Nanobody substitutions against a Geobacteraceae pyridoxamine 5'-phosphate oxidase domain protein

This site mixes acidic side chains with small nonpolar ones across helices, strands and loops. A binder has to cover the nonpolar surface without stripping water from charged or backbone groups and leaving them unpartnered. The target was a pyridoxamine 5'-phosphate oxidase putative domain-containing protein from Geobacteraceae, and the binder was a nanobody of 117 residues. All structures and binding outcomes described here were computed rather than measured.

Target sequence: MKLAELFPEGGRGIIATADAKGVVNQAVFAVPHVINEETLAWGFSEGRSLLNLRENPQASYLYLAPTRGYSGWRLTLTAKKEEREGEVLVSIREGARDAAGPQAGAALAAVVYFKVDEVRPLM

Starting nanobody: EVQLVESGGGLVQPGRSLTLSCAASGSNIKYFANGWYRQAPGKQRELVAAIFVDIKNYADSVKGRFTISRDNAKNSIYLQMNSLRPEDTALYYCARESRGKYGGYYWGQGTQVTVSS

Modelled complex:
Amino acid sequence: MKLAELFPEGGRGIIATADAKGVVNQAVFAVPHVINEETLAWGFSEGRSLLNLRENPQASYLYLAPTRGYSGWRLTLTAKKEEREGEVLVSIREGARDAAGPQAGAALAAVVYFKVDEVRPLM
Amino acid sequence: EVQLVESGGGLVQPGRSLTLSCAASGSNIKYFANGWYRQAPGKQRELVAAIFVDIKNYADSVKGRFTISRDNAKNSIYLQMNSLRPEDTALYYCARESRGKYGGYYWGQGTQVTVSS
């Protein structure tokens, strides 16, 4: 199954990050941007998740599909690149502005690119 | 209000080509993921191709035969379909996708592509 096919519309996602000491943080993150067969990206606001990734590039993403039951995916991720400017970030910010207003767009500080290390079924 | 209008579908013989167009209004498509999806009778709608910025993704069944492109000045998305096969027969939809934290989809009405002898 290709990476782009894992995240049907309407699901819910959670990303987990940790600082250098292993203190965990979780945040609600919807469907990622699929960059290629090995790379995902999301926009991040300033906050604990983004700070964690600068200290510890490991992350985990849990996606619960919108179907009944516990269908979905668990992804092991490594952060590879953070961009605080550029066309991808501009596009992500404009999408957020359109969906949730100017403050939502302005709040997105960076786009982070992740290598997908492993994909496992939720169950 | 966001509207997407597909055109360019039709009946063609196997091996021939078609170009689908999707004209968008009410939104600047430049800043979003845009995609072509298709649905054959009795099947679920499936991704054919997507474009975000300069990043393109294709379903395995169309890779090497179909090309997605975007013309930001015309606020339009295209699907060049070469070497068409009977299994490409479907209703083709254009989508504007808001991915990430604030997700959502806008869909066109679809344009029929039929590939048969």
């Amino acid at each position: 199954m290709k990476l782009a096919e894992l995240f049907p519309e309407g699901g819910r996602g959670i990303i987990a990050t940790a600082d250098a000491k292993g203190v965990v943080n979780q945040a609600v993150f919807a469907v990622p941007h699929v960059i290629n067969e090995e790379t995902l990206a999301w926009g991040f606001s300033e906050g604990r998740s983004l700070l964690n990734l600068r200290e510890n590039p490991q992350a985990s993403y849990l996606y619960l599909a919108p179907t009944r039951g516990y269908s979905g995916w668990r992804l092991t991720l490594t952060a590879k690149k953070e961009e605080r400017e550029g066309e991808v970030l501009v596009s992500i910010r404009e999408g957020a502005r359109d969906a949730a207003g100017p403050q939502a767009g302005a709040a997105l500080a960076a786009v982070v690119y992740f290598k997908v290390d492993e994909v496992r079924p939720l169950m | 209000e966001v509207q997407l209008v597909e055109s360019g579908g039709g009946l063609v013989q196997p091996g021939r080509s078609l170009t689908l167009s999707c004209a968008a209004s009410g939104s600047n498509i430049k800043y979003f993921a845009n995609g072509w999806y298709r649905q054959a009778p009795g099947k679920q709608r499936e991704l054919v191709a997507a474009i975000f910025v300069d990043i393109k993704n294709y379903a395995d069944s169309v890779k090497g035969r179909f090309t997605i492109s975007r013309d930001n000045a015309k606020n339009s998305i295209y699907l060049q379909m070469n070497s068409l096969r009977p299994e490409d027969t479907a209703l083709y939809y254009c989508a504007r996708e808001s991915r990430g934290k604030y997700g959502g989809y806008y869909w066109g009405q679809g344009t029929q592509v039929t590939v048969s002898s």

Residues are numbered sequentially along each chain, not by an antibody scheme. Each design was built on the current lead, initially the starting nanobody, and compared with it.

F52R/Y102V changed two binder loops. F52 in CDR2 had rested against target H33, S91 and I92, while Y102 in CDR3 had grazed target A99. In this variant, predicted recognition of the target was poorer than in the current lead. The complex could not be modelled reliably. Putting a charge in place of a packed ring may have hurt, but the two substitutions were not separated.

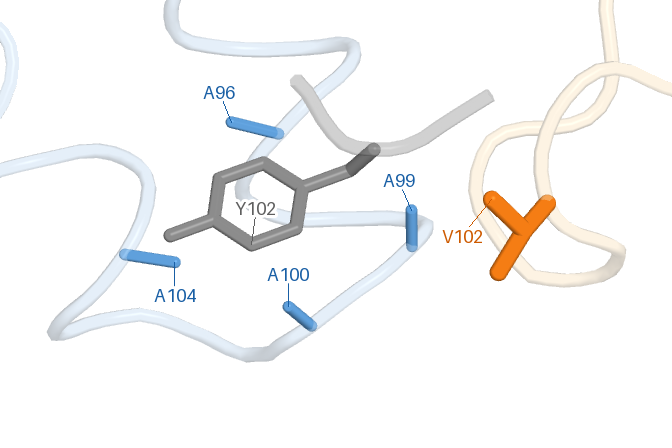
Y102V is laid onto the earlier pose, with the old side chain gray, the new one orange, and target A96, A99, A100 and A104 blue. Here and below, any dashes link polar atoms that lie close in one sampled model; the discussion ignores those that don't recur across predictions.

F52Q alone replaced the same ring, lying against target H33, S91 and I92, with a flexible amide. Computationally, this binder bound unfavorably compared with the current lead. Its placement was also uncertain, though the result suggested that glutamine could not stand in for a broad nonpolar face.

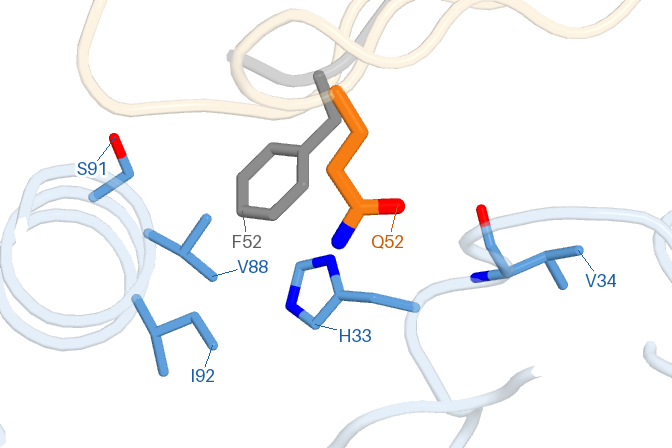
F52Q is overlaid on the earlier pose beside target H33, V88, S91 and I92.

G104L added a side chain to a CDR3 glycine that had made no lasting contact with the target. Adding it was expected to make binding much tighter, and the design became the current lead. L104 lay against target D98 and A99, and binder L47 and N57 gained contact with target A4, although F52 lost target I92. Leucine probably covered helix surface that glycine had left open, and may also have restrained the loop.

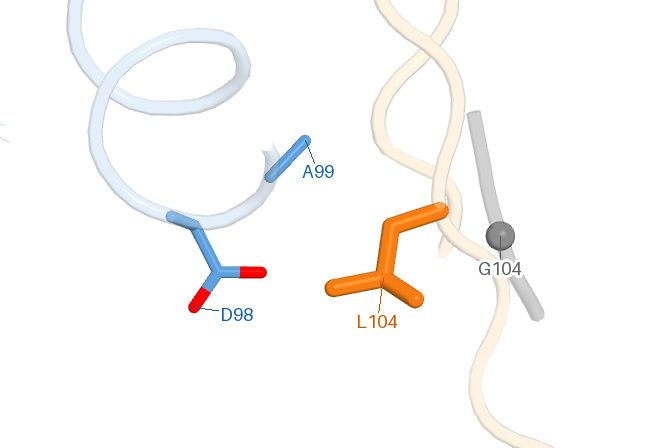
G104L is shown with target D98 and A99.

F52S put a small hydroxyl side chain in place of the ring, which now touched target H33, V88 and S91. On this prediction, the substitution would make binding much weaker. No dependable pose emerged. As with glutamine, the likely cost was lost packing between the target's strand and helix.

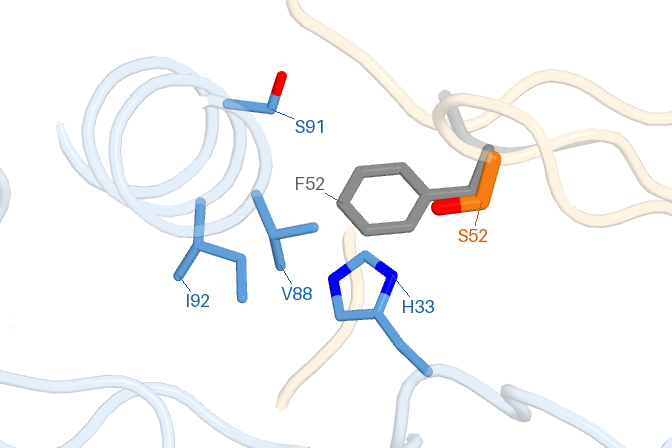
F52S is overlaid on the earlier pose near target H33, V88, S91 and I92.

R96Y/R99G removed two CDR3 arginines. R96 had formed a salt bridge with target D98, and R99 had lain along target V31 and H33 while hydrogen bonding to the backbone of P32. In terms of predicted binding, the pair was a large step backward from the current lead. The new contacts could not be assigned with confidence. Either arginine might have mattered, and glycine may have loosened the loop.

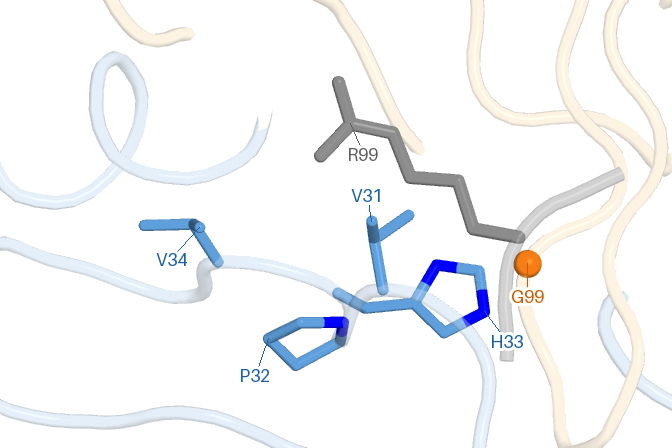
R99G is shown with target V31, P32, H33 and V34.

R99T shortened only the arginine that reached target V31, P32 and H33. With this substitution, the binder was expected to grip the target far more loosely than the current lead did. Threonine touched target H33 and G95 but lacked the V31 contact and the hydrogen bond to P32. Arginine's long stem and hydrogen-donating tip therefore seemed well suited to this target loop.

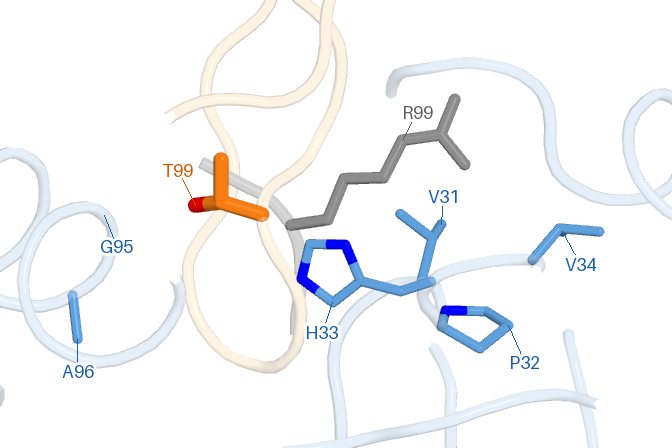
R99T appears among target V31, P32, H33 and G95.

I55S/N57Y altered CDR2, where I55 had touched target I35, and N57 had touched target A4 and V34 and hydrogen bonded to the V34 backbone. Modelled recognition was much poorer than in the current lead. S55 stayed against target I35 and bonded to its backbone, while Y57 met target K2, A4 and E5 and bonded to E5. Binder A59 and D60 lost their contacts with E5. The new hydrogen bonds apparently did not repay the rearrangement, though neither substitution could be blamed alone.

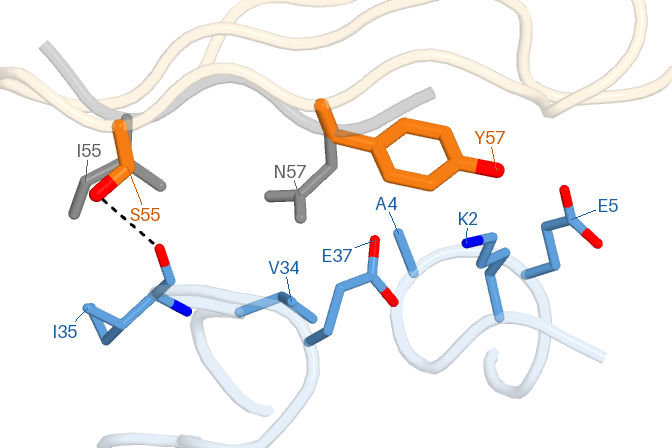
I55S/N57Y is shown with target K2, A4, E5, V34 and I35.

G103A added a methyl group to a CDR3 glycine at the fringe of target A30 and A99. Computationally, the binder carrying it bound favorably compared with the current lead, and it took over that role. Alanine still only brushed those residues, and a few contacts elsewhere disappeared, so the contacts did not explain the gain. Reduced loop flexibility was one possibility.

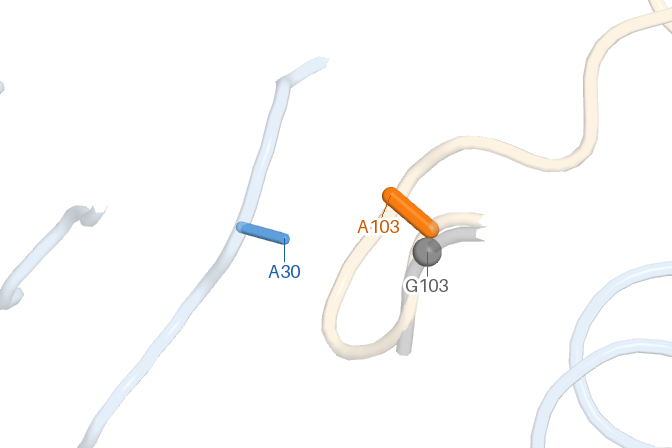
G103A is shown beside target A30.

A33T/A59R enlarged two binder alanines, one in CDR1 that had skimmed target H33 and one in CDR2 that had skimmed target E5. Adding the pair was predicted to tighten binding, and both were carried forward with G103A/G104L. T33 remained marginal, whereas R59 lay against target E5 and formed a salt bridge with it. That charge pair was a plausible cause, but neither substitution was tested alone.

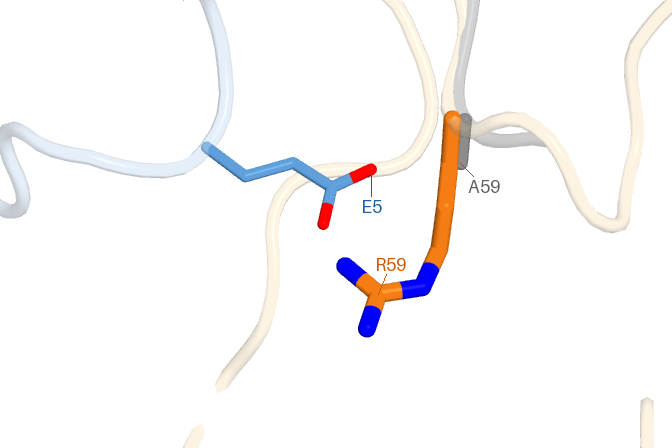
A59R is shown beside target E5.

R59S/Y105H replaced the arginine paired with target E5 and a CDR3 tyrosine resting on target E9. On this prediction, the changes would make binding weaker. Both new residues still touched the same glutamates, but the salt bridge was gone, as was a hydrogen bond from binder W107 to target E9. Binder D60 also sat near target E5, so lost attraction and added repulsion may both have contributed.

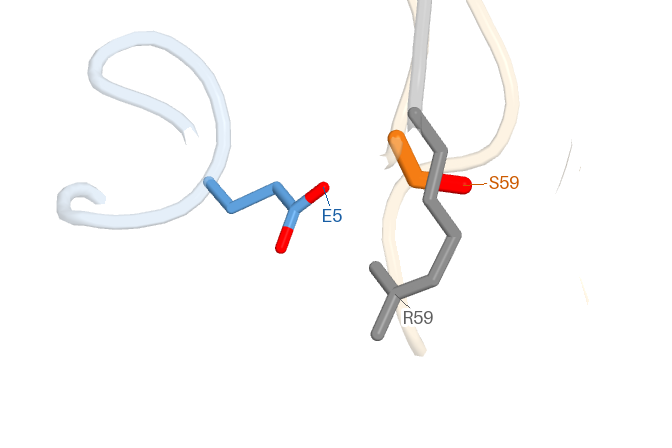
R59S is shown beside target E5.

R99L/K101F made two basic CDR3 residues nonpolar. R99 had engaged target V31, P32 and H33, while K101 had touched target F29 and shared a backbone hydrogen bond with A30. For predicted binding, this was a major setback relative to the current lead. The binder shifted, bringing L99 onto target G95, A96 and A99, and F101 onto target V28. CDR3 seemed to have lost its alignment with the target loop.

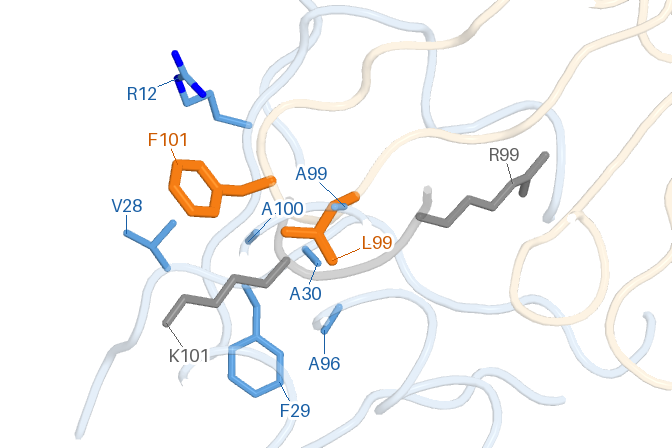
R99L/K101F is shown with the old binder laid onto the new pose, near target V28, F29, A30, A96 and A99.

R59S/R96G removed the binder arginines paired with target E5 and D98. Once both were replaced, the modelled grip was far looser than that of the current lead. S59 hardly reached E5, G96 made no consistent contact, and binder S98 lost its hydrogen bond to D98, although binder S27 gained one. The larger loss than with R59S/Y105H suggested a role for R96, through its charge or its support of the loop.

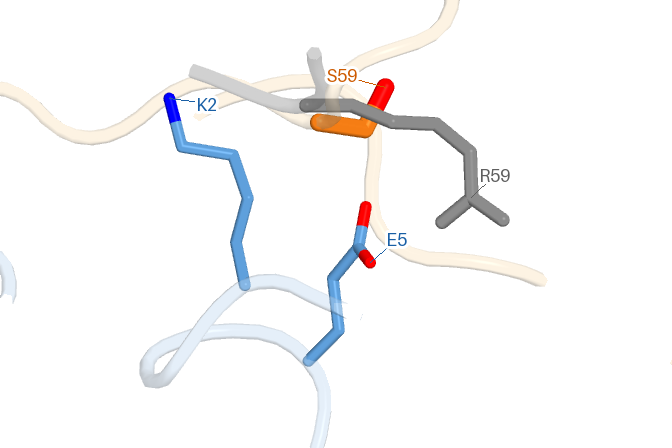
R59S is shown with target K2 and E5.

I55T put a smaller, more polar side chain at the CDR2 position touching target I35. Predicted recognition was about equal to that of the current lead, which kept isoleucine. Threonine maintained the contact, perhaps because it is also branched and retains a methyl group.

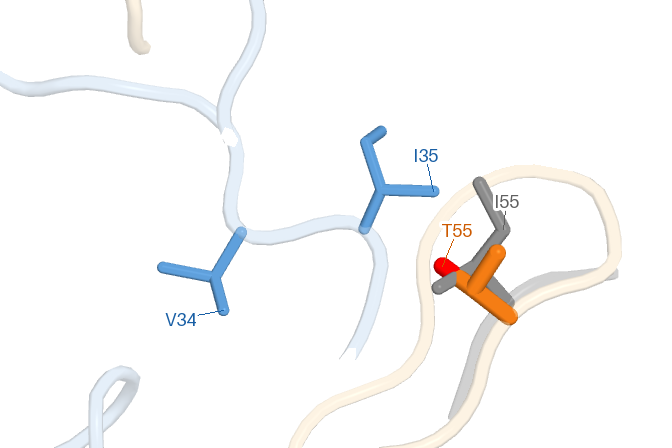
I55T appears next to target V34 and I35.

A103I enlarged the CDR3 alanine that lightly touched target A30 and A99. Computationally, this binder bound comparably to the current lead, and the substitution was not kept. Isoleucine settled against target A30 and V31, but binder V53 lost target V88 and binder W107 lost its hydrogen bond to target E9. There was room for the bulk, though gains and losses may have cancelled.

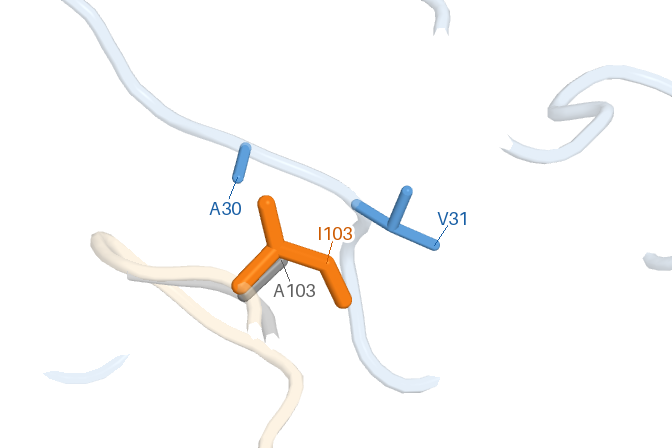
A103I appears next to target A30 and V31.

R99L/Y105R replaced the binder arginine on target V31, P32 and H33 together with the tyrosine on target E9. Adding these substitutions was expected to weaken binding. L99 preserved the packing against V31 and H33 but had no side-chain donor for P32, and R105 touched E9 without forming a salt bridge. The result fitted a role for the polar tip of R99, although Y105R could also have affected it.

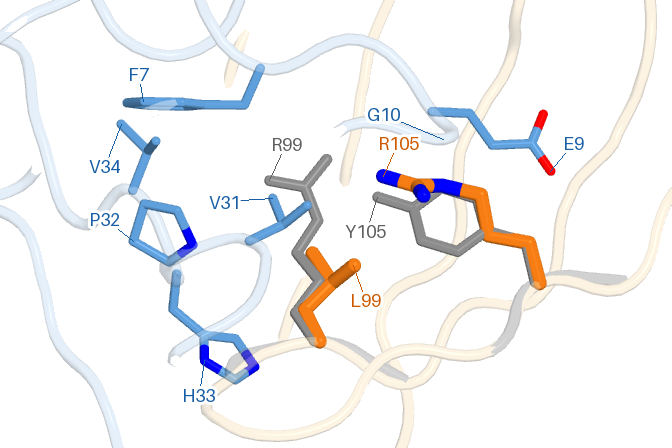
R99L/Y105R is shown with target E9, V31, P32 and H33.

R99P/K101Q changed the CDR3 residues that had followed the target from F29 to H33. On this prediction, binding would be much weaker. The binder moved, leaving P99 against target G95 and Q101 only glancing off target R12, V28 and A30. Proline lacks a backbone NH and restricts the chain, so it may have disrupted the loop pairing, but its effect was not isolated.

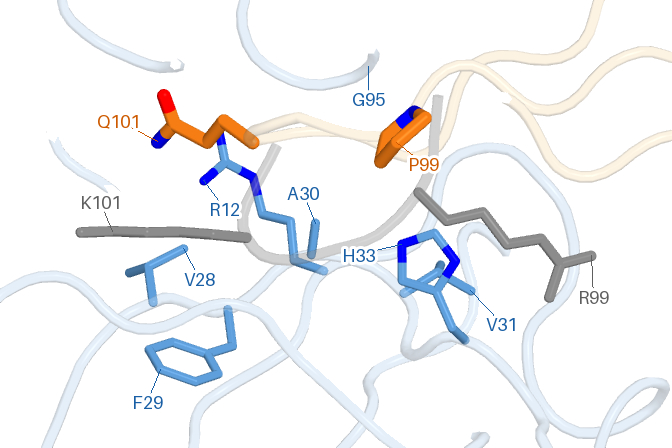
R99P/K101Q is shown with target R12, V28, F29, A30, H33 and G95.

F32Y/G100W altered a CDR1 ring lying on target G95 and D98, and a CDR3 glycine whose backbone had hydrogen bonded to those of target A30 and V31. In terms of computed binding, it was a long step backward from the current lead. Y32 kept its contacts and added a hydrogen bond to D98, but the pose changed and W100 lay on target A99 and A100. Tryptophan probably could not fit where the two backbones had met.

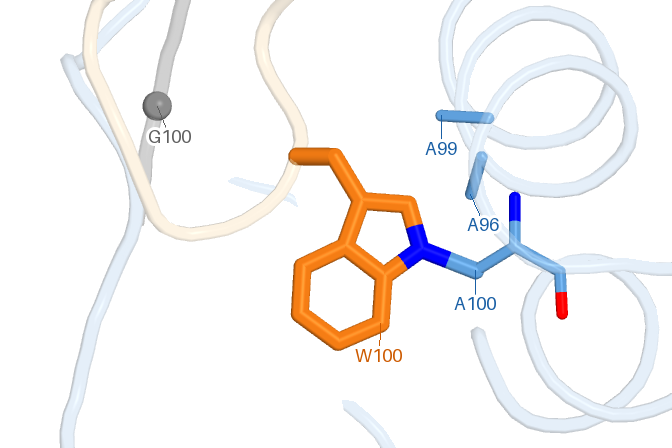
G100W is shown with the old binder laid onto the new pose, beside target A96, A99 and A100.

N57H replaced the CDR2 asparagine that touched target A4 and bonded to the target backbone at V34. The resulting binder was expected to grip about as tightly as the current lead, which stayed unchanged. Histidine met target K2 and A4 without that hydrogen bond, and binder K63 lost its salt bridge to target E37. Both interactions seemed dispensable, or were offset by the new packing.

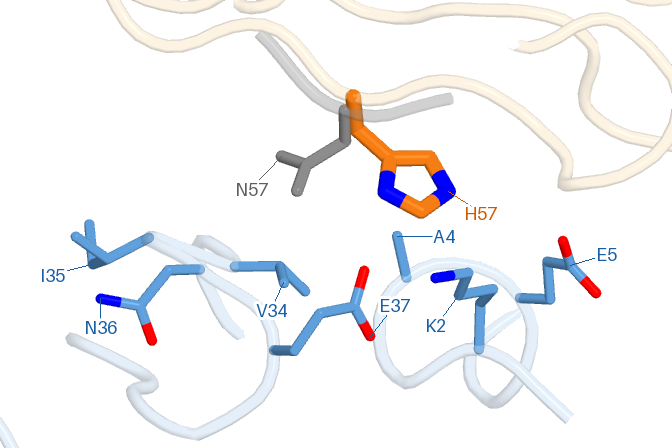
N57H appears among target K2, A4, V34 and E37.

R59F/S98N exchanged the arginine paired with target E5 and a CDR3 serine that hydrogen bonded to target D98 and the backbone of G95. Predicted recognition was far poorer than in the current lead. F59 touched E5 but could not pair with its charge. N98 kept the serine's hydrogen bonds and reached target A99, while binder L104 lost contact with D98. The missing salt bridge, crowding along the helix, or both may have been responsible.

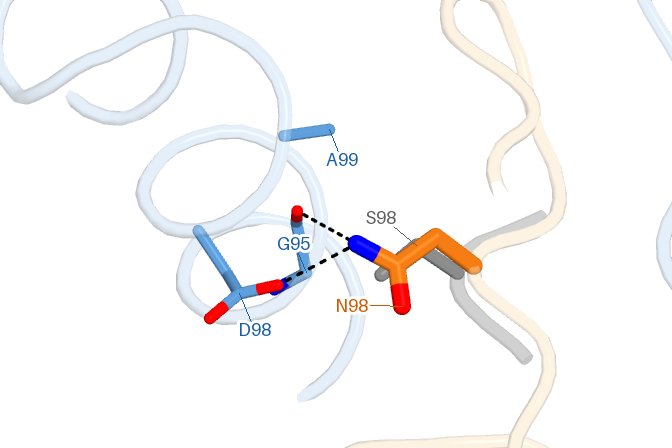
S98N is shown with target G95, D98 and A99.

The best design overall carried A33T/A59R/G103A/G104L. It was predicted to bind far better than the starting nanobody, and its interface was modelled with confidence.

Final nanobody: EVQLVESGGGLVQPGRSLTLSCAASGSNIKYFTNGWYRQAPGKQRELVAAIFVDIKNYRDSVKGRFTISRDNAKNSIYLQMNSLRPEDTALYYCARESRGKYALYYWGQGTQVTVSS

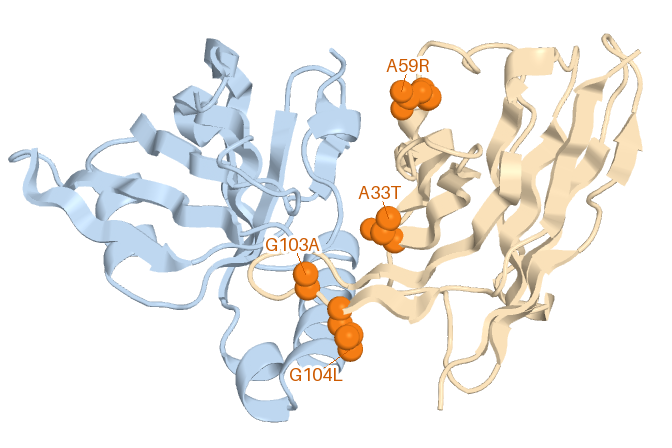
The whole final complex is shown with the target pale blue, the binder pale orange, and side chains that differ from the start as orange spheres.

The predictions favored a binder whose CDR3 ran closely along target F29 to H33, with arginine at 99 for reach and hydrogen bonding, and G100 and K101 pairing backbone to backbone. They also favored nonpolar bulk at two binder positions: phenylalanine at 52, between target H33 and the helix bearing V88 and S91, and leucine at 104, against target D98 and A99. Binder arginines at 59 and 96 appeared to suit target E5 and D98, although that evidence came only from paired substitutions.

At binder position 103, alanine was preferred to glycine and isoleucine added nothing further, while threonine at 55 and histidine at 57 were tolerated. The predictions argued against polar replacements for F52 and shorter side chains at 99. Less directly, they also disfavored bulk at 100 and the removal of the arginines facing the target's acidic residues.